# Side-chain replacements in a minibinder against a Sphingomonas response regulator

The target was a response regulator from Sphingomonas, possibly just one domain of the full protein. Its site consisted of a largely hydrophobic helical face with an acidic end, flanked by a proline-containing segment and a strand.

Target sequence: MTDPLRLLFVDDDEDIRAIIGMALGLDGALEVRWASGGYEALRMLEDRRWQPECILLDVQMPDVSGDKVLSAIRSVPRAVDLPVILLTANVRSGDIMRYLGLGAIGVIAKPFDPLRLASEVRIMLEQARPVQSH

Starting minibinder, 72 residues: SDFEYFLRRAGNSEGGAREYIERLKEMIDQLRRIIRKYSNSSKYSKEYIEAFESFVDYLEELREEYEEELRQ

Backbone model:
Amino acid sequence: MTDPLRLLFVDDDEDIRAIIGMALGLDGALEVRWASGGYEALRMLEDRRWQPECILLDVQMPDVSGDKVLSAIRSVPRAVDLPVILLTANVRSGDIMRYLGLGAIGVIAKPFDPLRLASEVRIMLEQARPVQSH
Amino acid sequence: SDFEYFLRRAGNSEGGAREYIERLKEMIDQLRRIIRKYSNSSKYSKEYIEAFESFVDYLEELREEYEEELRQ
């Protein structure tokens, strides 16, 4: 019934982008575009022709780390409330607390299961919804 | 990209199903190349490679299902 959820996925590893793109693209409720790094992602957020409804963001990137990208996203007025889910190999509780404090709605550990990724994203989005569902 | 939009918007029409099958074949080939590239590498854990292999199996099952529908 509704248009697919627009997801921006950000990761500098082209093989991971390919795998995630495949896995998320099988879900007919998702429209996925990707960025190879933080600078490209920020440029895409300023483009009014396509606006994501959620970002899946790798933390370990060479141009700008994912936590810095998240902070930058929160400085963009059009994206300040945009849900961001971080992908990271580091899932120590202190790091997770810091990411949530920066405004991430969730963290997905690497290695991820490609077959579960779309459902994990949707669950996190549903759990982050404000009480407007009533 | 057309690839990502195809996955999301592949229809169940006859023409869409054939295009979808071709895209599945391309995805499977690409994923197998990635698996081969990293099977002898320490970059990805064995569990990660096994998850990728399970994804290949799923895509192959999906492809076969669509091909069977076309034979009807």
């Amino acid at each position: 019934m509704t248009d697919p959820l627009r997801l921006l996925f950000v990761d500098d590893d082209e093989d991971i982008r390919a795998i995630i793109g495949m896995a998320l693209g099988l879900d007919g409720a998702l429209e996925v575009r990707w960025a190879s790094g933080g600078y490209e992602a920020l440029r895409m957020l300023e483009d009014r022709r396509w606006q994501p409804e959620c970002i899946l963001l790798d933390v370990q990137m060479p141009d700008v780390s994912g936590d810095k990208v998240l902070s930058a996203i929160r400085s963009v007025p059009r994206a300040v409330d945009l849900p961001v889910i971080l992908l990271t190999a580091n899932v120590r509780s202190g790091d997770i607390m810091r990411y949530l404090g920066l405004g991430a709605i969730g963290v997905i550990a690497k290695p991820f299961d490609p077959l579960r990724l779309a459902s994990e994203v949707r669950i996190m989005l549903e759990q982050a919804r404000p009480v407007q569902s009533h | 990209s057309d690839f990502e939009y195809f996955l999301r918007r592949a229809g169940n029409s006859e023409g869409g199903a054939r295009e979808y099958i071709e895209r599945l074949k391309e995805m499977i080939d690409q994923l197998r190349r990635i698996i081969r590239k990293y099977s002898n590498s320490s970059k990805y854990s064995k569990e990660y490679i096994e998850a990728f292999e399970s994804f290949v199996d799923y895509l192959e099952e999906l492809r076969e299902e669509y091909e069977e529908e076309l034979r009807q």

All structures and binding outcomes here came from computation, not measurement. Each mutant was built on the working design, meaning the best one so far, and compared with it.

## The aromatic residues of the two helices

Y58V shortened a tyrosine in the binder's second helix that lay against target Leu26 and Leu115. The mutant was predicted to bind about as tightly as before and was not kept. Valine reached only Leu115, so the ring's contact with Leu26 seemed dispensable.

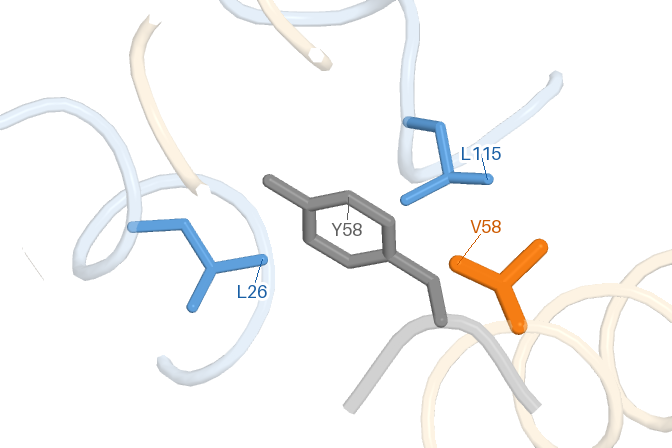
Y58V beside target Leu26 and Leu115, with the old side chain in gray, the new one in orange and target residues in blue. The close-ups each come from a single predicted structure, whose polar contacts are dashed; only those that persist from model to model count as bonds in the text.

Y48A removed a ring in the same helix that rested on target Ile16, Pro111 and Phe112. The calculation disfavored it, and no reliable pose emerged. A methyl group probably could not cover that hydrophobic patch.

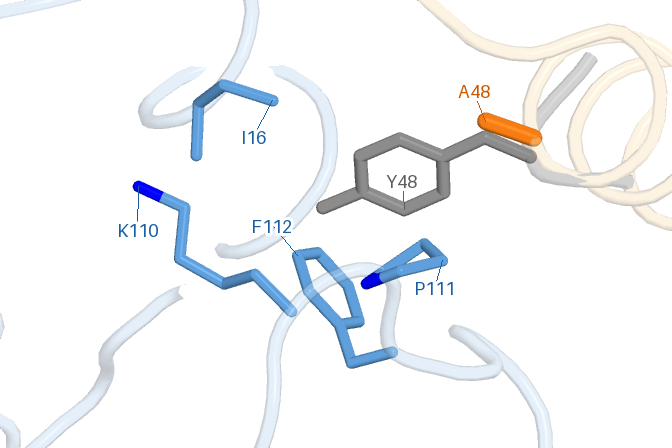
Y48A laid onto the earlier design's pose, with target Ile16, Lys110, Pro111 and Phe112.

Y38F took the hydroxyl off a first-helix tyrosine that sat against target Asp15. It was predicted to strengthen binding and became the working design. In a shifted pose, the ring reached target Ile16 and Ile19 as well, while binder Phe3 met target Leu26 and binder Lys37 settled against Asp15. Without a polar tip to solvate, the ring could presumably sit closer to the isoleucines.

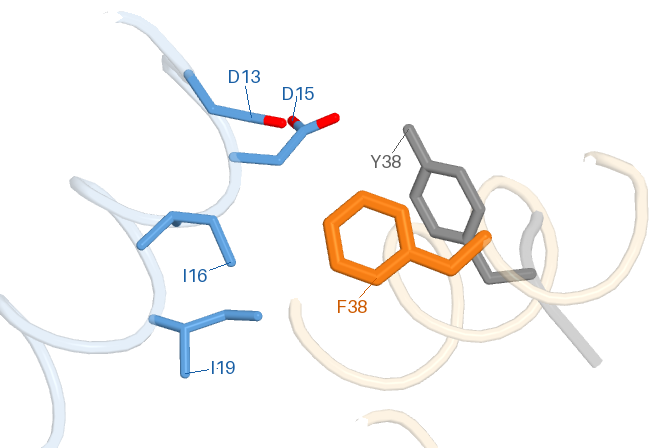
Y38F with target Asp13, Asp15, Ile16 and Ile19.

## The N-terminal loop and the central helical face

Y5F+L7P altered two residues of the binder's N-terminal loop, neither in steady contact with the target. The pair was predicted to stabilize the complex and was carried forward. The pose moved again, with binder Phe5 grazing target Gly25, Pro7 making no lasting contact and Phe3 leaving target Leu26. These contacts explained little, though proline may have restricted the loop's shape.

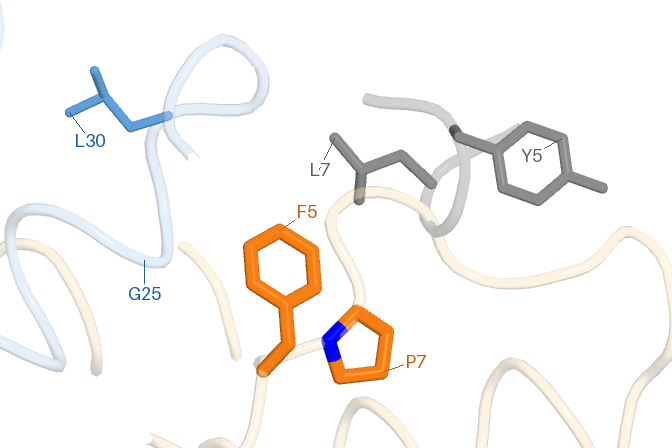
Y5F+L7P near target Gly25 and Leu30, with the old binder laid onto the new pose.

S1W+M27E replaced binder Ser1, which lay against target Trp34 and hydrogen-bonded to its backbone and to target Glu40, and first-helix Met27, which touched target Met22. This mutant was predicted to bind far more weakly. Both new side chains lay on Met22, and binder Tyr58 gained target Leu26. Losing the terminal hydrogen bonds or putting a charge against methionine could each have been costly.

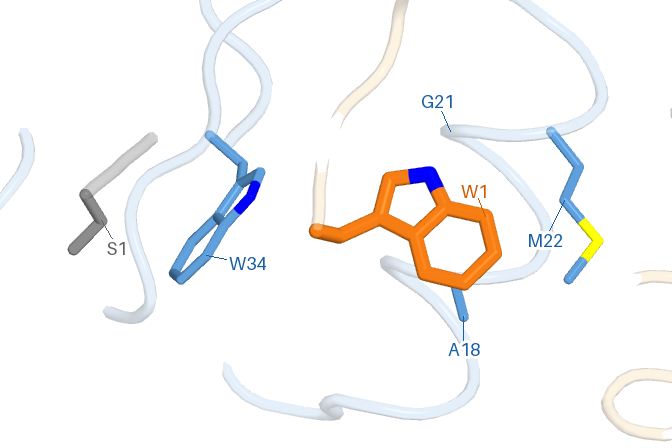
S1W with target Ala18, Gly21, Met22 and Trp34, the old binder laid onto the new pose.

In L31F+Y44L, first-helix Leu31 had contacted target Ile19, while Tyr44, in the loop between the binder's helices, had touched target Ile16 and hydrogen-bonded to Asp13. The calculation strongly disfavored the pair and gave no dependable pose. Phenylalanine may have crowded the interface, and leucine could not supply the hydrogen bond.

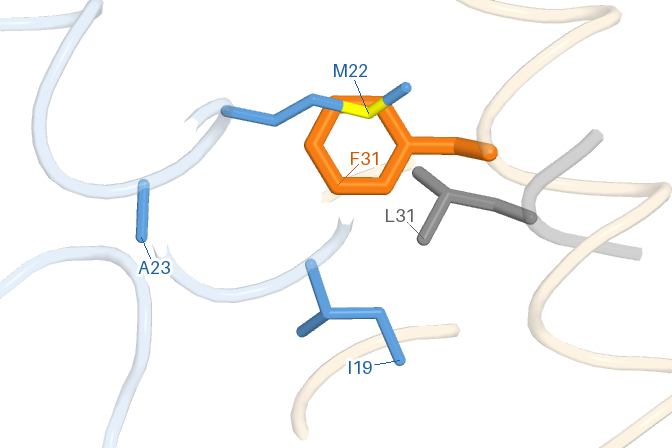
L31F with target Ile19, Met22 and Ala23.

Q30W+F55V changed first-helix Gln30, which leaned on target Met22, and second-helix Phe55, which spanned target Met22, Ala23, Leu26, Pro114 and Leu115. Binding was predicted to weaken greatly, and the binder could not be placed with confidence. Valine was probably too small to bridge those surfaces, although the bulky tryptophan may also have interfered.

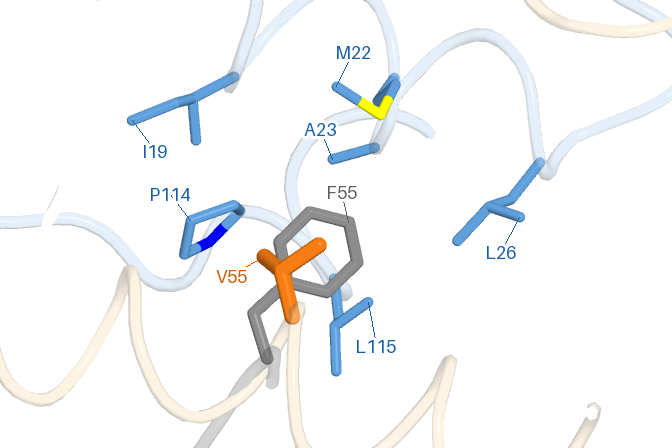
F55V with target Ile19, Met22, Ala23, Leu26, Pro114 and Leu115.

S1A+A51D replaced the binder serine that bonded to target Trp34 and Glu40, along with a second-helix alanine that brushed target Phe112 and Pro114. The pair was predicted to destabilize the complex severely. Ala1 held no steady contact, and Asp51 lightly touched the target from Pro111 to Pro114, including Asp113. A carboxylate likely suited this nonpolar and acidic stretch poorly, but the lost serine bonds were another possible cause.

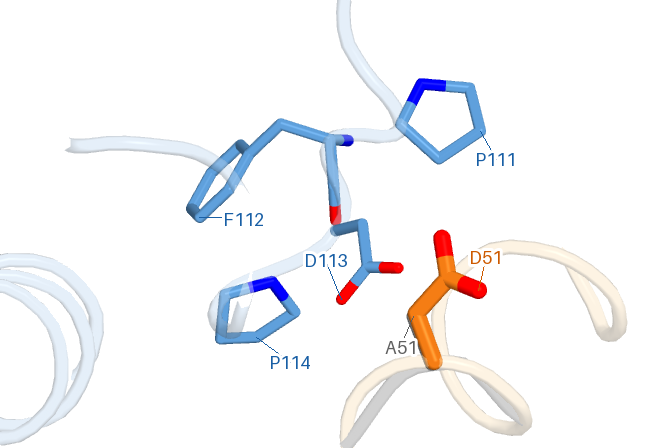
A51D with target Pro111, Phe112, Asp113 and Pro114.

I34N+S54Q exchanged first-helix Ile34, seated on target Asp15 and Ile19, and second-helix Ser54, which just reached target Leu115. Predicted binding was much weaker, with no trustworthy pose. A polar amide over Ile19 was the likelier problem, though neither replacement was tried alone.

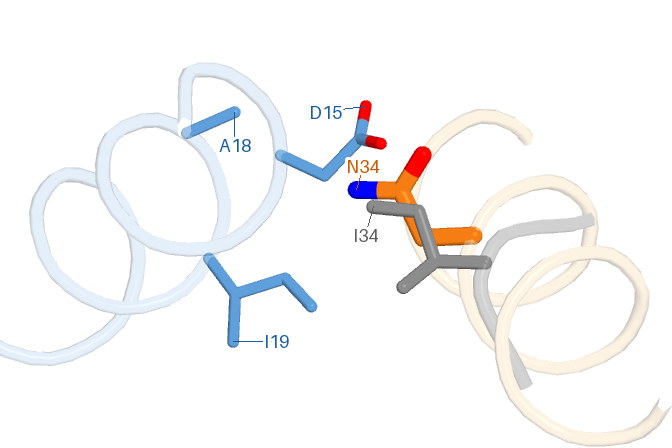
I34N with target Asp15, Ala18 and Ile19.

## Around target Met22, Gly25 and Leu26

R8H+F55V combined a replacement at binder loop residue Arg8, which skimmed target Gly25, with the same shortening of the broadly engaged Phe55. The mutant was predicted to bind more weakly. His8 made no steady contact, and Val55 kept target Ala23, Pro114 and Leu115 but lost Met22 and Leu26, the latter picked up by binder Tyr58. Both Val55 mutants thus pointed toward a need for a large side chain, and the steeper earlier drop suggested an added cost from Trp30.

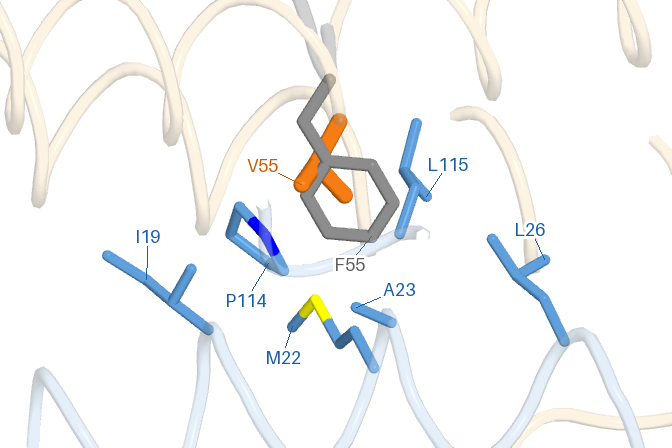
F55V with target Ile19, Met22, Ala23, Leu26, Pro114 and Leu115.

F6N swapped out a binder loop phenylalanine that lay on target Leu26. This replacement was predicted to weaken binding. Asparagine found no lasting partner, which suggested that the loop had been contributing useful hydrophobic cover.

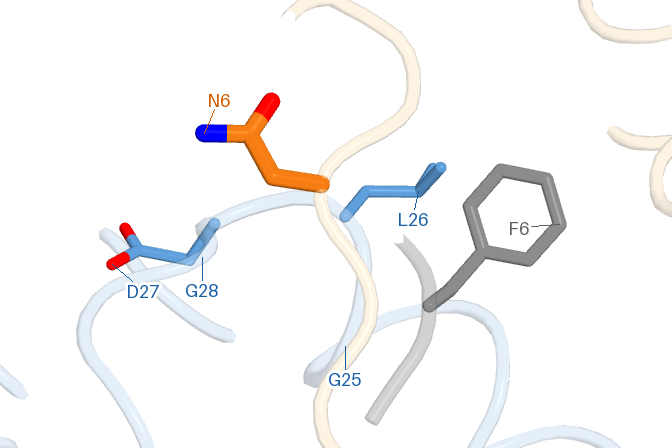
F6N near target Gly25, Leu26, Asp27 and Gly28, with the old binder laid onto the new pose.

M27L made a conservative exchange at the binder methionine facing target Met22. The calculation disfavored it heavily. Leucine still touched Met22, so the contacts did not account for the loss. Methionine's flexible, unbranched chain may have fitted where a branched one could not.

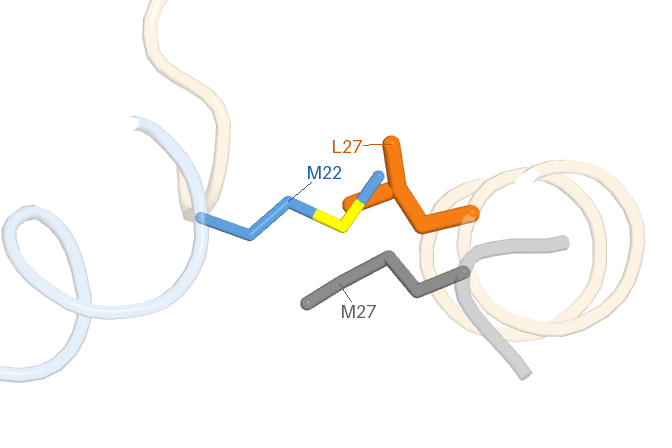
M27L with target Met22.

## The acidic end and the flanks of the site

Q30L+F38Y replaced binder Gln30, against target Met22, and restored the hydroxyl on binder Phe38, then touching target Asp15 and Ile16. The pair was predicted to destabilize the complex. Leu30 stayed on Met22, while Tyr38 hydrogen-bonded to Asp15 but lost Ile16. Together with the earlier Y38F result, this suggested that nonpolar contact was worth more here than a hydrogen bond.

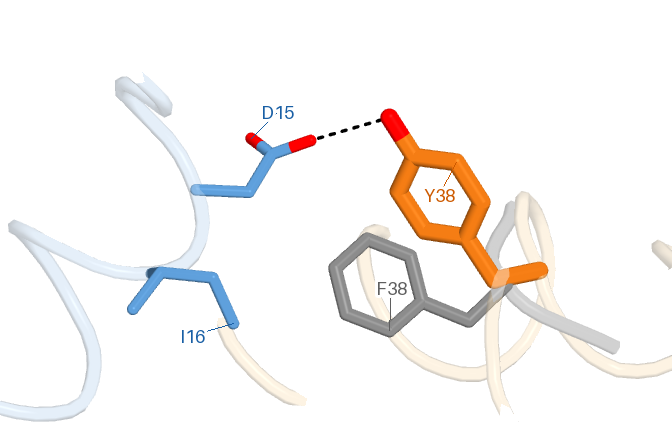
F38Y with target Asp15 and Ile16.

F5M+L59D changed two lightly engaged binder residues, loop Phe5 by target Gly25 and second-helix Leu59 by target Leu26. Weaker binding was predicted. Met5 had no steady contact, and in a shifted pose Asp59 lay on target Leu115, near the like charge of Asp113. Binder Arg9 gained target Gly28, and binder Tyr20 and Arg23 gained Leu26. However, binder Tyr48 lost target Phe112, and binder Phe52 lost Ile19 and Pro114. Charge repulsion may have helped displace the second helix.

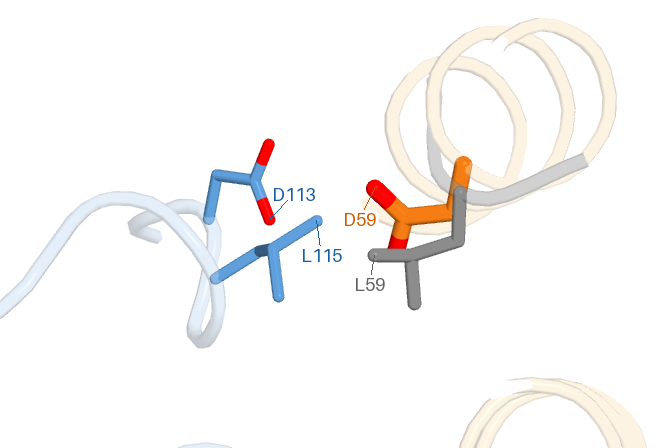
L59D with target Asp113 and Leu115, the old binder laid onto the new pose.

L31I+F38R altered binder Leu31, on target Ile19, and binder Phe38, on target Asp15 and Ile16. This mutant was predicted to bind much more weakly. Ile31 touched Ile19 and Met22, and Arg38 formed a salt bridge with Asp15 but left Ile16, while binder Tyr48 lost target Phe112. An exposed salt bridge probably repaid little of the lost ring packing, and isoleucine's branching may also have fitted badly.

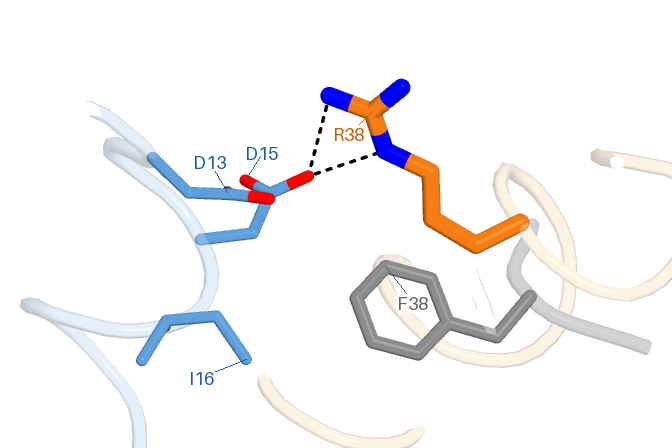
F38R with target Asp13, Asp15 and Ile16.

A17I+Y48F enlarged a first-helix alanine with no steady target contact and removed the hydroxyl from binder Tyr48, then resting on target Lys110, Pro111 and Phe112. The calculation disfavored the combination. Phe48 kept those neighbors and Ile17 stayed off the target, while binder Asp2 gained target Arg33 and binder Phe5 gained target Phe9 and Trp34. The contacts left this outcome unexplained.

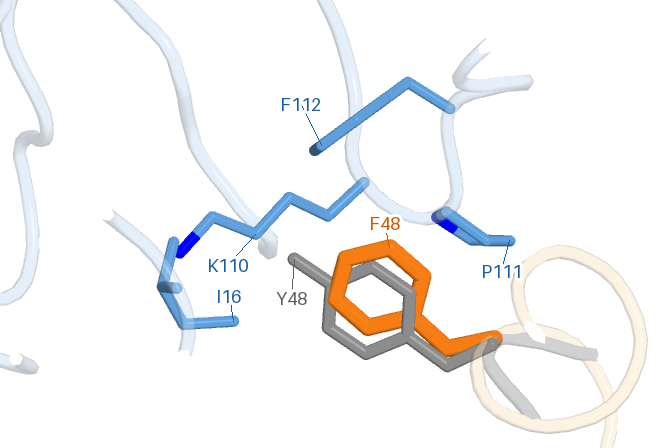
Y48F with target Ile16, Lys110, Pro111 and Phe112.

## Around target Ile16 and Ile19

L31H+E47Q replaced the binder leucine on target Ile19 and a second-helix glutamate at the fringe of target Pro111. The pair was predicted to weaken binding drastically, and no convincing pose remained. Histidine was plausibly too polar or awkwardly shaped for the surface of Ile19.

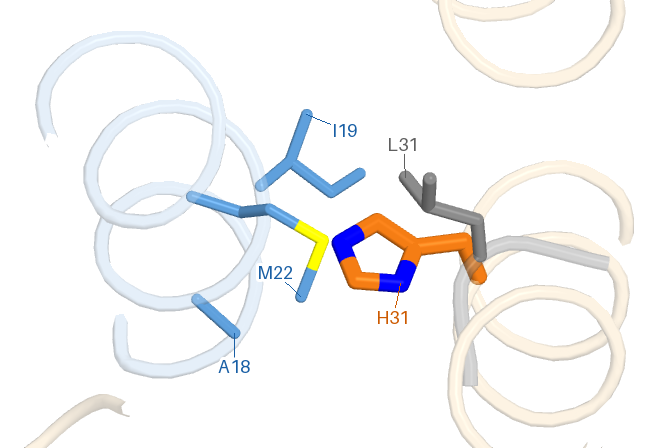
L31H with target Ala18, Ile19 and Met22.

M27F+Y44W enlarged binder Met27, against target Met22, and binder Tyr44, which touched target Ile16 and hydrogen-bonded to Asp13. A large destabilization was predicted, again without a reliable pose. Phenylalanine may have fitted poorly at position 27, as leucine apparently had, while tryptophan lacked the tyrosine's hydroxyl.

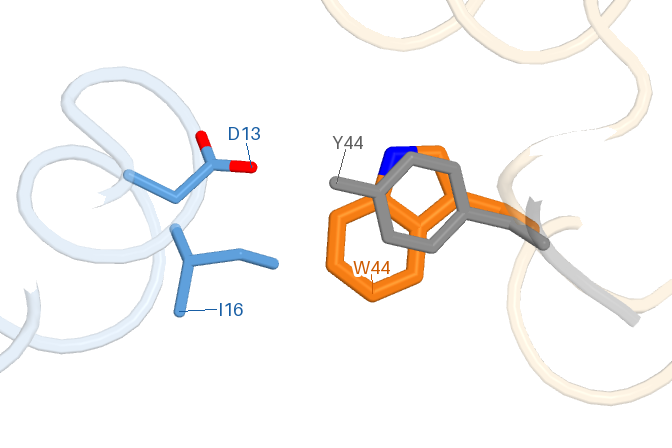
Y44W with target Asp13 and Ile16.

F52L+L59I changed second-helix Phe52, which contacted target Ile16, Ile19 and Pro114, and Leu59, which only grazed target Leu26. The mutant was predicted to bind more tightly and became the working design. Ile59 sat firmly against Leu26, whereas Leu52 retained only Ile19. Binder Leu31 lost target Ile19, binder Tyr44 its hydrogen bond to Asp13, and binder Tyr48 its contact with Lys110. A smaller residue at 52 may have let the helix settle toward Leu26, but the contacts alone did not explain the gain, and neither replacement was isolated.

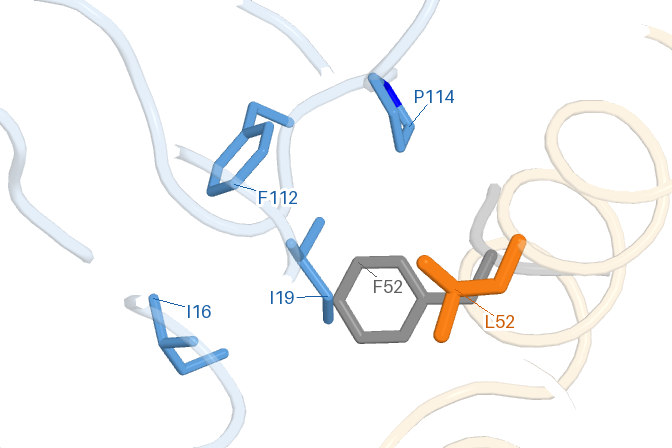
F52L with target Ile16, Ile19, Phe112 and Pro114.

## What the predictions favored against this target

The best design overall carried Y5F+L7P+Y38F+F52L+L59I. It was predicted to bind far more tightly than the starting design, with a confidently modelled interface.

Final sequence: SDFEFFPRRAGNSEGGAREYIERLKEMIDQLRRIIRKFSNSSKYSKEYIEALESFVDYIEELREEYEEELRQ

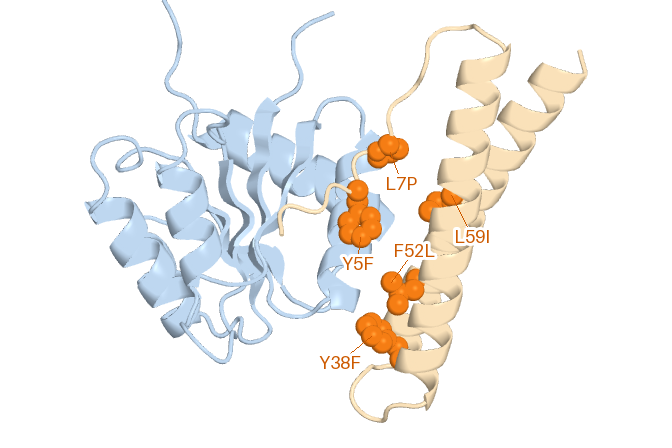
The final complex, with the target in pale blue, the binder in pale orange and side chains that differ from the start as orange spheres.

The predictions favored well-fitted hydrophobic cover of target Ile16, Ile19, Met22 and Leu26, extending to Pro111, Pro114 and Leu115. The clearest preferences on the binder came from single replacements: methionine over leucine at 27, phenylalanine over tyrosine at 38, tyrosine over alanine at 48 and phenylalanine over asparagine at 6. Position 58 tolerated a smaller side chain.

Paired replacements suggested, less firmly, a large ring at binder position 55, leucine at 31, isoleucine at 34, and aliphatic side chains at 52 and 59. They also supported keeping Tyr44 and Ser1, along with Phe5 and Pro7 as a pair. In the final model, binder Ser1 and Phe3 lay against target Trp34, and binder Lys37 retained its salt bridge to target Asp15.

The calculation tended to disfavor mutants that put acids near target Asp113, placed polar groups over target Ile19 or Met22, or added rings at binder positions 27, 30 and 31. It also disfavored those that traded the nonpolar packing of binder Phe38 for a hydrogen bond or salt bridge to target Asp15.